Student: The target is a nucleoside deaminase from Paenibacillus.

Target sequence: MKKYDEDFMRLAVASARDGIERLEFPFGCCIAQDRNRYVFAGNHSLKSGDPTSHAEINTIREWSQRYGAASLKETVIYTTSEPCLMCLGAINWAQIPRVVFGTSLNRCIHHGFSEANIDSAVLTASFPHPVSMEGGILEQECEQLFTLWNKKRRFVDLFSRPYTGERRHERRK

Starting minibinder: KKRLSEEATRELVDVLRRLLAAQEDGGSIDEMHSLLVELAAIGDKHGIDADDVDPAEAESVRDEARAALDEARRR

The two are predicted to dock like this:
């Protein structure tokens, strides 16, 4: 399982890059059991208007539809950015035992995203199901997603700003 | 600063006209988002970097979009 961690993180990164092209927030996720069973998704909150449509939530839903929710306890979740409070809760309800991520919450906040800056270890210590957290996988590639997002956003804002009424983009996870 | 091509300007004016109309006519979040995606695609197609565009030229393009919408509504 661990020898394929980078491969699955690359699918999460690709999902985020695809989302950036469609002006979604720069987050991607992959859930995998093995090389033959995996799903991936990006953030869909901007297009749908659903603030809970994070990449992790979408990917858990996709897995559940395709393979059934009971098997999530046998999976690993790969996500480009350290999961927020909401997503950690969803991961625990799904009983996913292992989380692999790229960039930390601090990097997400550095790039202007609103985030509850709570230590994941503190949160998961209260969870009924054990979960391990491992960061830094493809960290530089995951960090670059924020740069790509900001460049795309600056272009859109240059031409659309007066019509949408936005003076400054308020970022949500 | 680099000048926008005539083709890029026409494409930008068209999408911005539609965005303005959708905003004023109460378009859905999905519709507004899709138009912003079209706007971004024009930038990609023509290789336009926001840092290279004169803000006055961007304003002129937005003004053209407003004029085009006003003209269409007078028909």
């Amino acid at each position: 399982m661990k020898k394929y961690d980078e491969d699955f993180m690359r699918l999460a990164v690709a999902s985020a890059r695809d989302g950036i092209e469609r002006l979604e927030f720069p987050f991607g996720c992959c859930i995998a059991q093995d090389r033959n069973r995996y799903v991936f998704a990006g953030n869909h909150s901007l297009k749908s208007g659903d603030p809970t449509s994070h990449a992790e939530i979408n990917t858990i839903r996709e897995w559940s539809q395709r393979y059934g929710a009971a098997s999530l306890k046998e999976t690993v979740i790969y996500t480009t950015s350290e999961p927020c409070l909401m997503c950690l809760g969803a991961i625990n309800w799904a009983q996913i035992p292992r989380v692999v991520f790229g960039t930390s919450l601090n990097r997400c906040i550095h790039h202007g995203f609103s985030e509850a800056n709570i230590d994941s270890a503190v949160l998961t210590a209260s969870f009924p199901h054990p979960v391990s957290m491992e960061g830094g996988i493809l960290e530089q590639e995951c960090e670059q997603l924020f740069t790509l997002w900001n460049k795309k956003r600056r272009f859109v804002d240059l031409f659309s700003r007066p019509y949408t009424g936005e003076r400054r983009h308020e970022r949500r996870k | 600063k680099k000048r926008l091509s005539e083709e890029a300007t026409r494409e930008l004016v068209d999408v911005l006209r539609r965005l303005l109309a959708a905003q004023e006519d109460g378009g859905s979040i999905d519709e507004m988002h899709s138009l912003l995606v079209e706007l971004a695609a024009i930038g990609d197609k023509h290789g336009i970097d926001a840092d290279d565009v004169d803000p006055a030229e961007a304003e002129s393009v937005r003004d053209e979009a407003r004029a085009a919408l006003d003209e269409a509504r007078r028909r």

Every structure and binding outcome here is a prediction, with no measurement behind it.

Does Leu20Phe in the binder weaken or strengthen its association with the target?

Tutor: Neither, by prediction, so the starting design stays. Leu20, in helix 1, rests against target Tyr163, whereas phenylalanine finds no steady partner. Binder Leu16 and Leu19 also lose touch with that tyrosine, while Leu39 gains target Ser160.

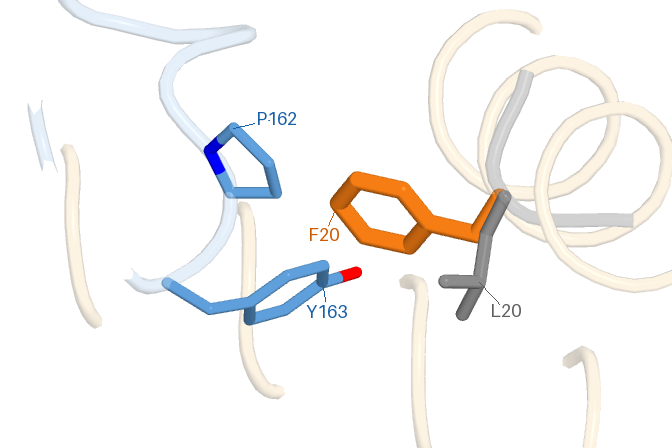
Leu20Phe beside target Pro162 and Tyr163, with the old side chain gray, the new one orange and target residues blue. The close-ups each come from a single predicted structure, whose polar contacts are dashed; the text follows the consensus of the predictions, so the two can differ.

Student: How does binding shift, if at all, with Leu39Tyr?

Tutor: Predicted binding shifts sharply downward. Leu39, in helix 2, nestles against a hydrophobic patch formed by target Phe155, Val156 and Phe159. Tyrosine keeps those partners and hydrogen-bonds to the Phe155 backbone, but binder Leu16 and Leu19 lose target Tyr163, and binder Asp30 loses its salt bridge to target Lys47. The larger ring probably disturbs how the binder sits.

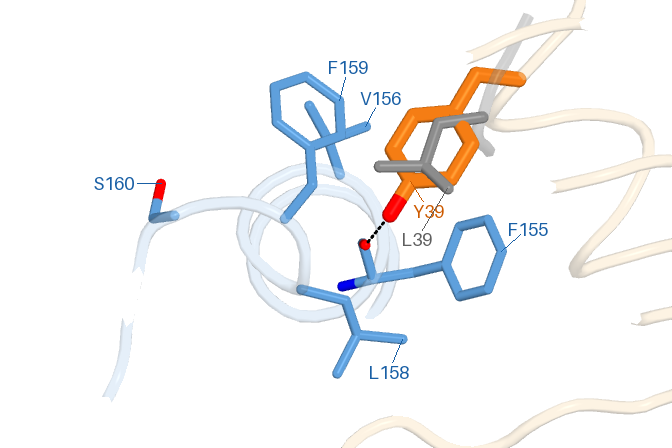
Leu39Tyr among target Phe155, Val156 and Phe159.

Student: How's binding affected by Leu39Phe with Ile48Phe?

Tutor: Very negatively, in the prediction. Phe39 retains target Phe155 and Phe159 but loses Val156, while the binder's loop position 48 meets Phe155 as before. A poor fit for rings at 39 would agree with the tyrosine result, though either substitution could be responsible.

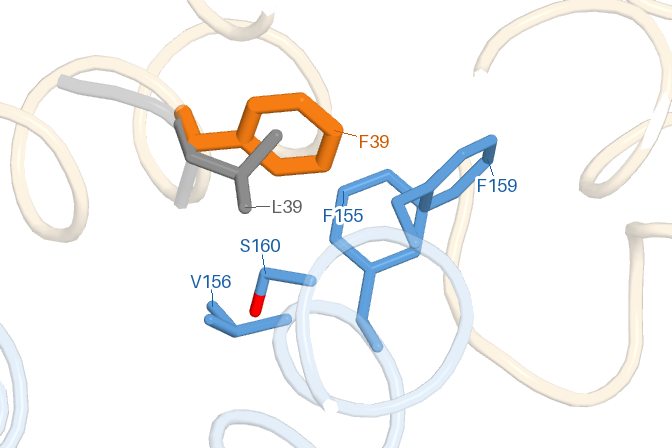
Leu39Phe with target Phe155, Val156 and Phe159.

Student: Do His33Val and Arg62Leu bring about stronger binding than the best design so far?

Tutor: No, modelled binding weakens greatly. His33, in helix 2, hydrogen-bonds to the backbone of target Arg22 and touches Leu23, Leu46 and Lys47; the shorter valine holds none of them. Arg62, in helix 3, hydrogen-bonds to target Leu158 and Tyr163, whereas leucine merely lies against Phe159 and Tyr163. Both positions lose polar anchoring, and their shares of the cost can't be separated.

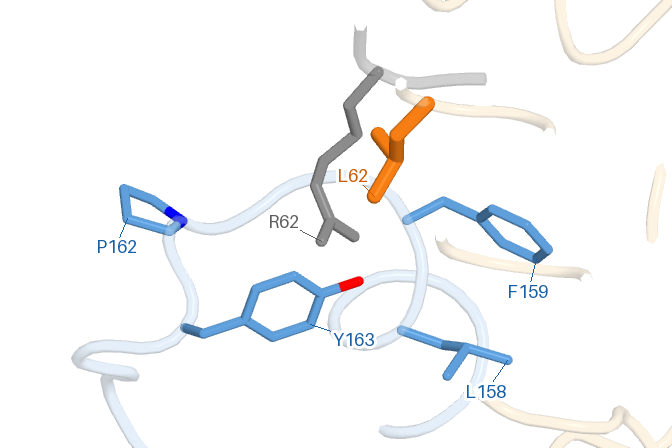
Arg62Leu beside target Leu158, Phe159, Pro162 and Tyr163.

Student: Judge the Ile29Arg candidate: does binding drop?

Tutor: No, it is predicted to climb. Ile29, in helix 2, only grazes target Leu46 and Lys47. Arginine hydrogen-bonds to the Leu46 backbone and lies against target Gly49. A long side chain that donates hydrogen bonds plausibly suits this loop, where backbone carbonyls can be exposed. This becomes the best design so far.

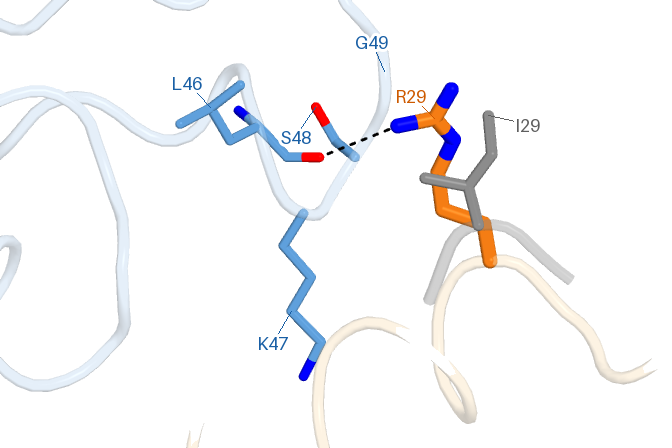
Ile29Arg by the target loop from Leu46 to Gly49.

Student: With Arg29 carried forward, would Leu16Trp hurt how the binder sticks?

Tutor: Yes, it's predicted to hurt badly. Leu16, in helix 1, touches target Phe159 and Tyr163; tryptophan trades Tyr163 for Ser160. Binder Leu4 and Leu19 lose their packing too, suggesting that the bulky ring displaces its neighbours. A new salt bridge from binder Asp49 to target Lys151 doesn't compensate.

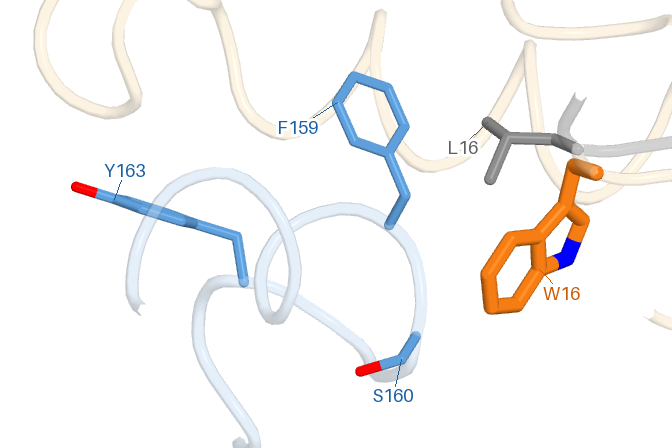
Leu16Trp near target Phe159, Ser160 and Tyr163.

Student: Does Leu39Glu with Ala40Trp weaken or strengthen the association?

Tutor: It weakens it, as computed. In helix 2, Trp40 keeps alanine's partners, target Leu23 and Lys152, and adds Ile20, Trp149 and Val156. Glu39 hydrogen-bonds to target Ser160 but gives up Val156 and Phe159. Placing a charge in that hydrophobic patch may outweigh the added packing, but tryptophan's own effect is unknown.

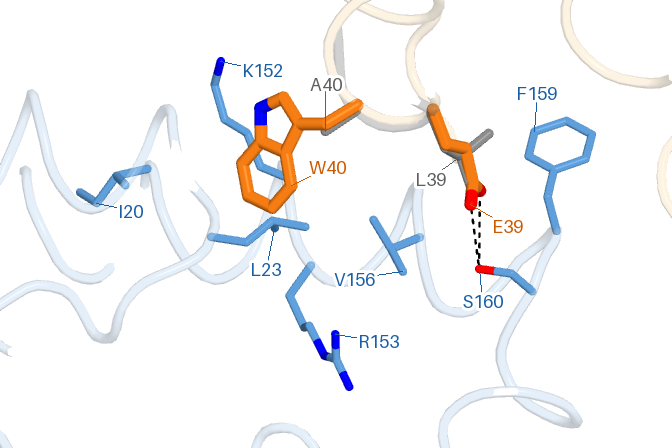
Leu39Glu and Ala40Trp amid target Ile20, Leu23, Lys152, Val156, Phe159 and Ser160.

Student: How does binding shift, if at all, with Ala40Gly?

Tutor: It isn't expected to shift. Alanine's packing against target Leu23 and Lys152 gives way to a backbone hydrogen bond with Lys152, and binder Asp44 no longer sits near the like-charged target Glu21. These changes may cancel, and Ala40 stays.

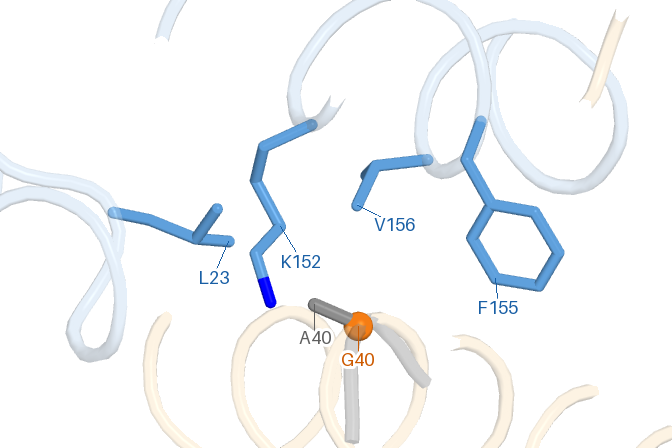
Ala40Gly beside target Leu23 and Lys152.

Student: How's binding affected by Asp30Glu with Ser34Asp?

Tutor: Positively, according to the prediction. Both sit in helix 2. Asp30 only brushes target Lys47 in the best design so far, and the longer glutamate settles against it. Ser34 has no steady partner, but aspartate forms a salt bridge with the same lysine. That charge pairing is a likely explanation, though neither substitution appears alone. Both join Arg29 in the best design so far.

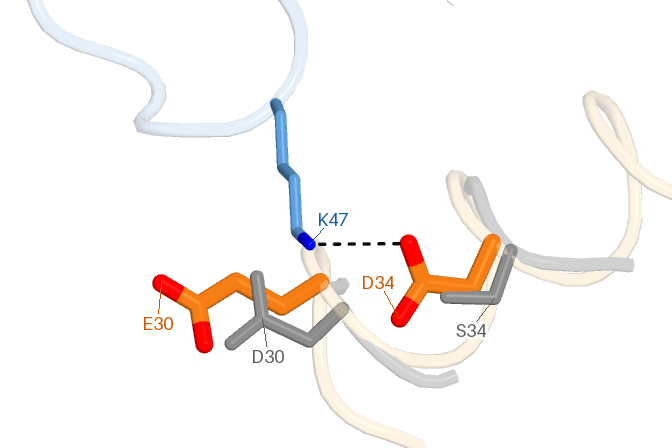
Asp30Glu and Ser34Asp with target Lys47.

Student: On that background, does Leu39Tyr bring about stronger binding?

Tutor: No, predicted binding again weakens greatly. Tyrosine keeps leucine's partners, target Phe155, Val156 and Phe159, and hydrogen-bonds to their backbones. Yet binder Leu19 loses target Tyr163, and binder Leu36 loses target Val156. Extra hydrogen bonds apparently can't repay a poorer fit.

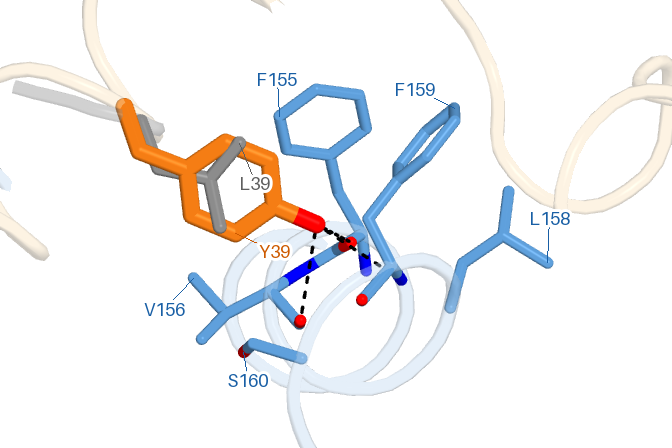
Leu39Tyr with target Phe155, Val156, Leu158 and Phe159.

Student: Judge Leu4Pro with Leu16Met: does binding drop?

Tutor: No, it holds steady in the model, and neither is kept. Proline at loop position 4 loses leucine's contact with target Phe159, which therefore seems dispensable. Met16 preserves the packing against target Phe159 and Tyr163, perhaps because a slim, flexible chain fits where tryptophan struggles.

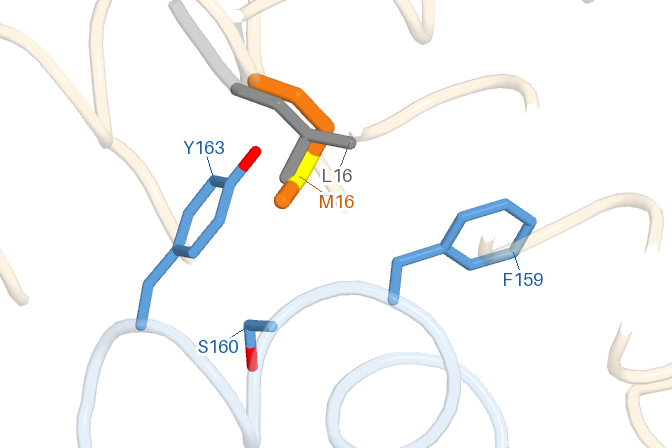
Leu16Met near target Phe159, Ser160 and Tyr163.

Student: Would Gln23Asn with Asp49Asn hurt how the binder sticks?

Tutor: No, no real effect is predicted. In helix 1, Asn23 keeps glutamine's hydrogen bond to the backbone of target Tyr163 but loses the packing. Loop residue Asn49 hydrogen-bonds to target Lys151, which aspartate hardly reaches. Gains and losses may balance, and neither substitution is carried forward.

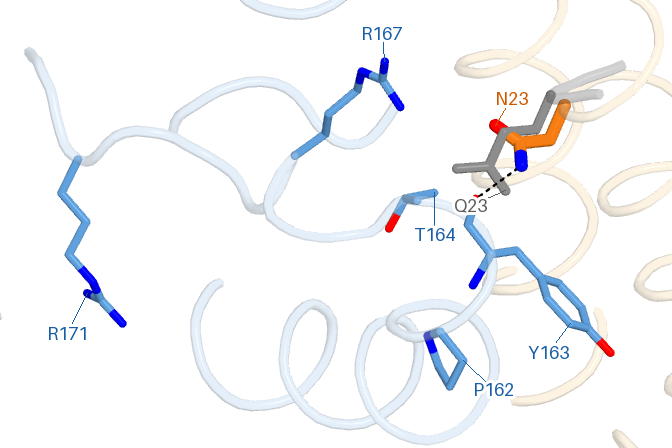
Gln23Asn near target Pro162, Tyr163 and Thr164.

Student: Does Gln23Trp weaken or strengthen the association?

Tutor: It is predicted to do neither, so Gln23 stays. Tryptophan also hydrogen-bonds to the backbone of target Tyr163 and rests on that residue, while reaching Thr164 as well. Glutamine, asparagine and tryptophan all supply that bond, which may explain why size matters little here.

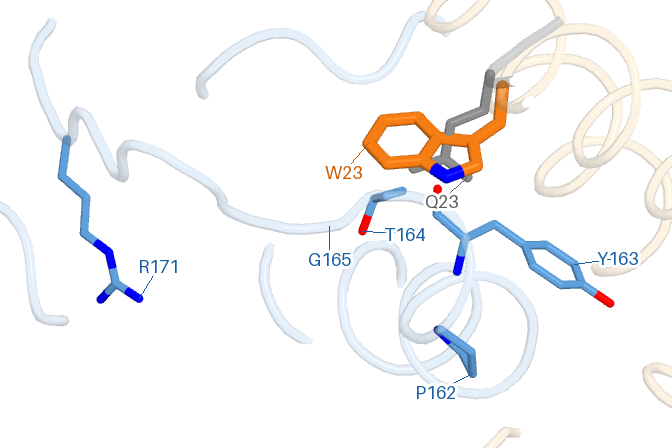
Gln23Trp beside target Tyr163 and Thr164.

Student: How does binding shift, if at all, with His33Trp and Asp34Tyr?

Tutor: The computed shift is downward. Trp33 keeps histidine's contacts and adds target Glu24. Tyr34 replaces the salt bridge to target Lys47 with a hydrogen bond and packing. Binder Arg29 and Glu30 lose their hold on that lysine, although Arg29 regains its hydrogen bond to target Leu46. The lost charge pair may be the cause, but so may crowding by the larger rings.

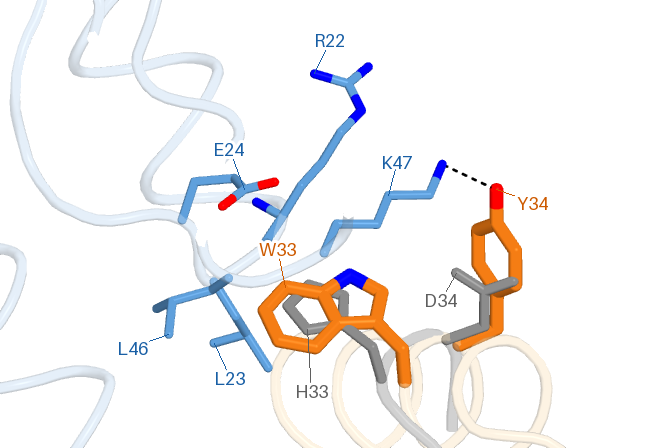
His33Trp and Asp34Tyr among target Arg22, Leu23, Glu24, Leu46 and Lys47.

Student: How's binding affected by Ala40Gly now that Glu30 and Asp34 are present?

Tutor: It isn't, really, in the prediction. Glycine again swaps packing against target Leu23 and Lys152 for a backbone hydrogen bond to Lys152. Alanine stays, though its methyl group appears inessential.

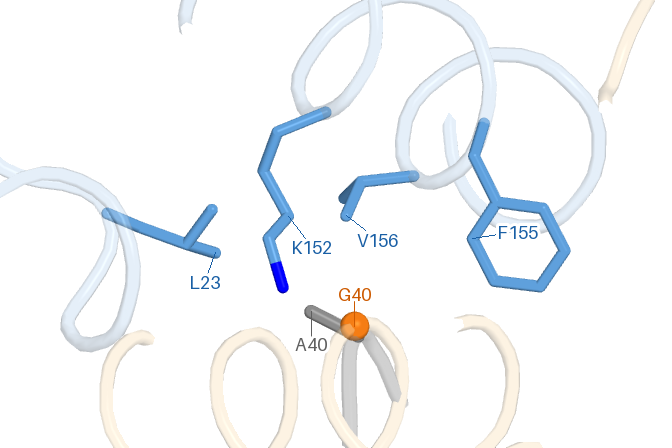
Ala40Gly with target Leu23, Lys152, Phe155 and Val156.

Student: Does Glu30Lys bring about stronger binding than the best design so far?

Tutor: No, predicted binding is about equal, and Glu30 stays. Either side chain lies against target Lys47. Since reversing the charge is tolerated, position 30 probably makes contact through its carbon chain. That points to Asp34 as the more important charge in the earlier pair, without proving it.

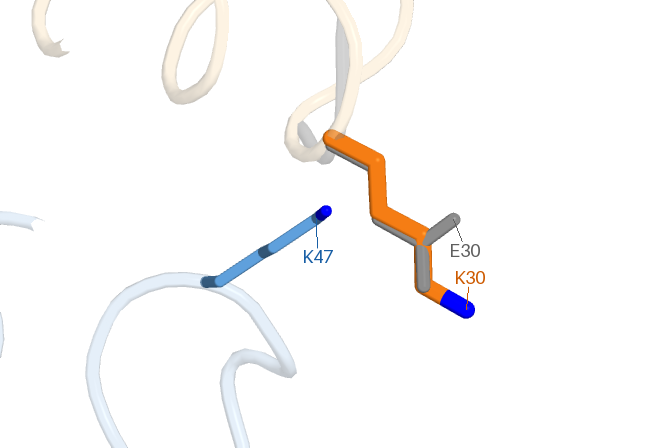
Glu30Lys beside target Lys47.

Student: Judge Leu20Phe with Asp51Lys: does binding drop?

Tutor: No, it is expected to hold steady, and neither is kept. This time Phe20 retains leucine's contact with target Tyr163, though binder Leu16 and Leu19 again lose theirs. Lys51, in a loop, forfeits aspartate's salt bridge to target Arg154. New contacts with target Ser160 and Lys151 might compensate, but the contacts don't clearly explain the tolerance.

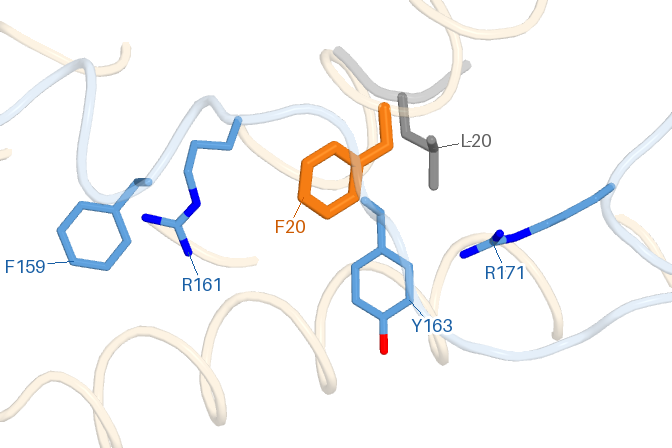
Leu20Phe near target Phe159, Arg161, Tyr163 and Arg171.

Student: Which design is best overall?

Tutor: The one carrying Ile29Arg, Asp30Glu and Ser34Asp. It is predicted to bind far better than the start, with a confidently modelled interface.

Final design: KKRLSEEATRELVDVLRRLLAAQEDGGSREEMHDLLVELAAIGDKHGIDADDVDPAEAESVRDEARAALDEARRR

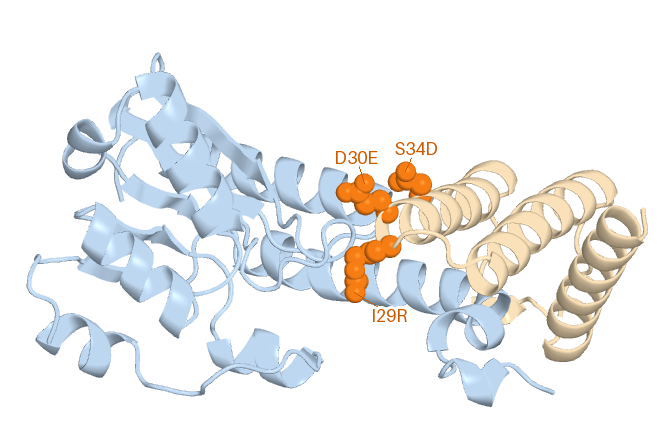
The final complex, with the target pale blue, the binder pale orange and the side chains of Ile29Arg, Asp30Glu and Ser34Asp as orange spheres.

Student: What does this target want from a binder?

Tutor: The predictions favor a hydrophobic face against target Phe155, Val156, Leu158, Phe159 and Tyr163, built from moderately sized side chains. On the binder, that means leucine at 39 and leucine or methionine at 16. They also favor keeping binder His33 and Arg62, which combine packing with hydrogen bonds to the target backbone.

The predicted gains come where helix 2 meets the target loop from Leu46 to Gly49. There the binder benefits from arginine at 29, and from Glu30 together with Asp34, whose negative charge pairs with target Lys47. Binder positions 4, 20, 23, 30, 49 and 51 tolerate some variation, as does 40 toward glycine.

The predictions argue against tyrosine at 39 and tryptophan at 16. Phenylalanine or glutamate at 39, and large rings at 33 and 34, are also suspect, though that evidence comes only from paired substitutions. At the hydrophobic patch, the predictions appear to favor a good fit over extra bulk or added hydrogen bonds.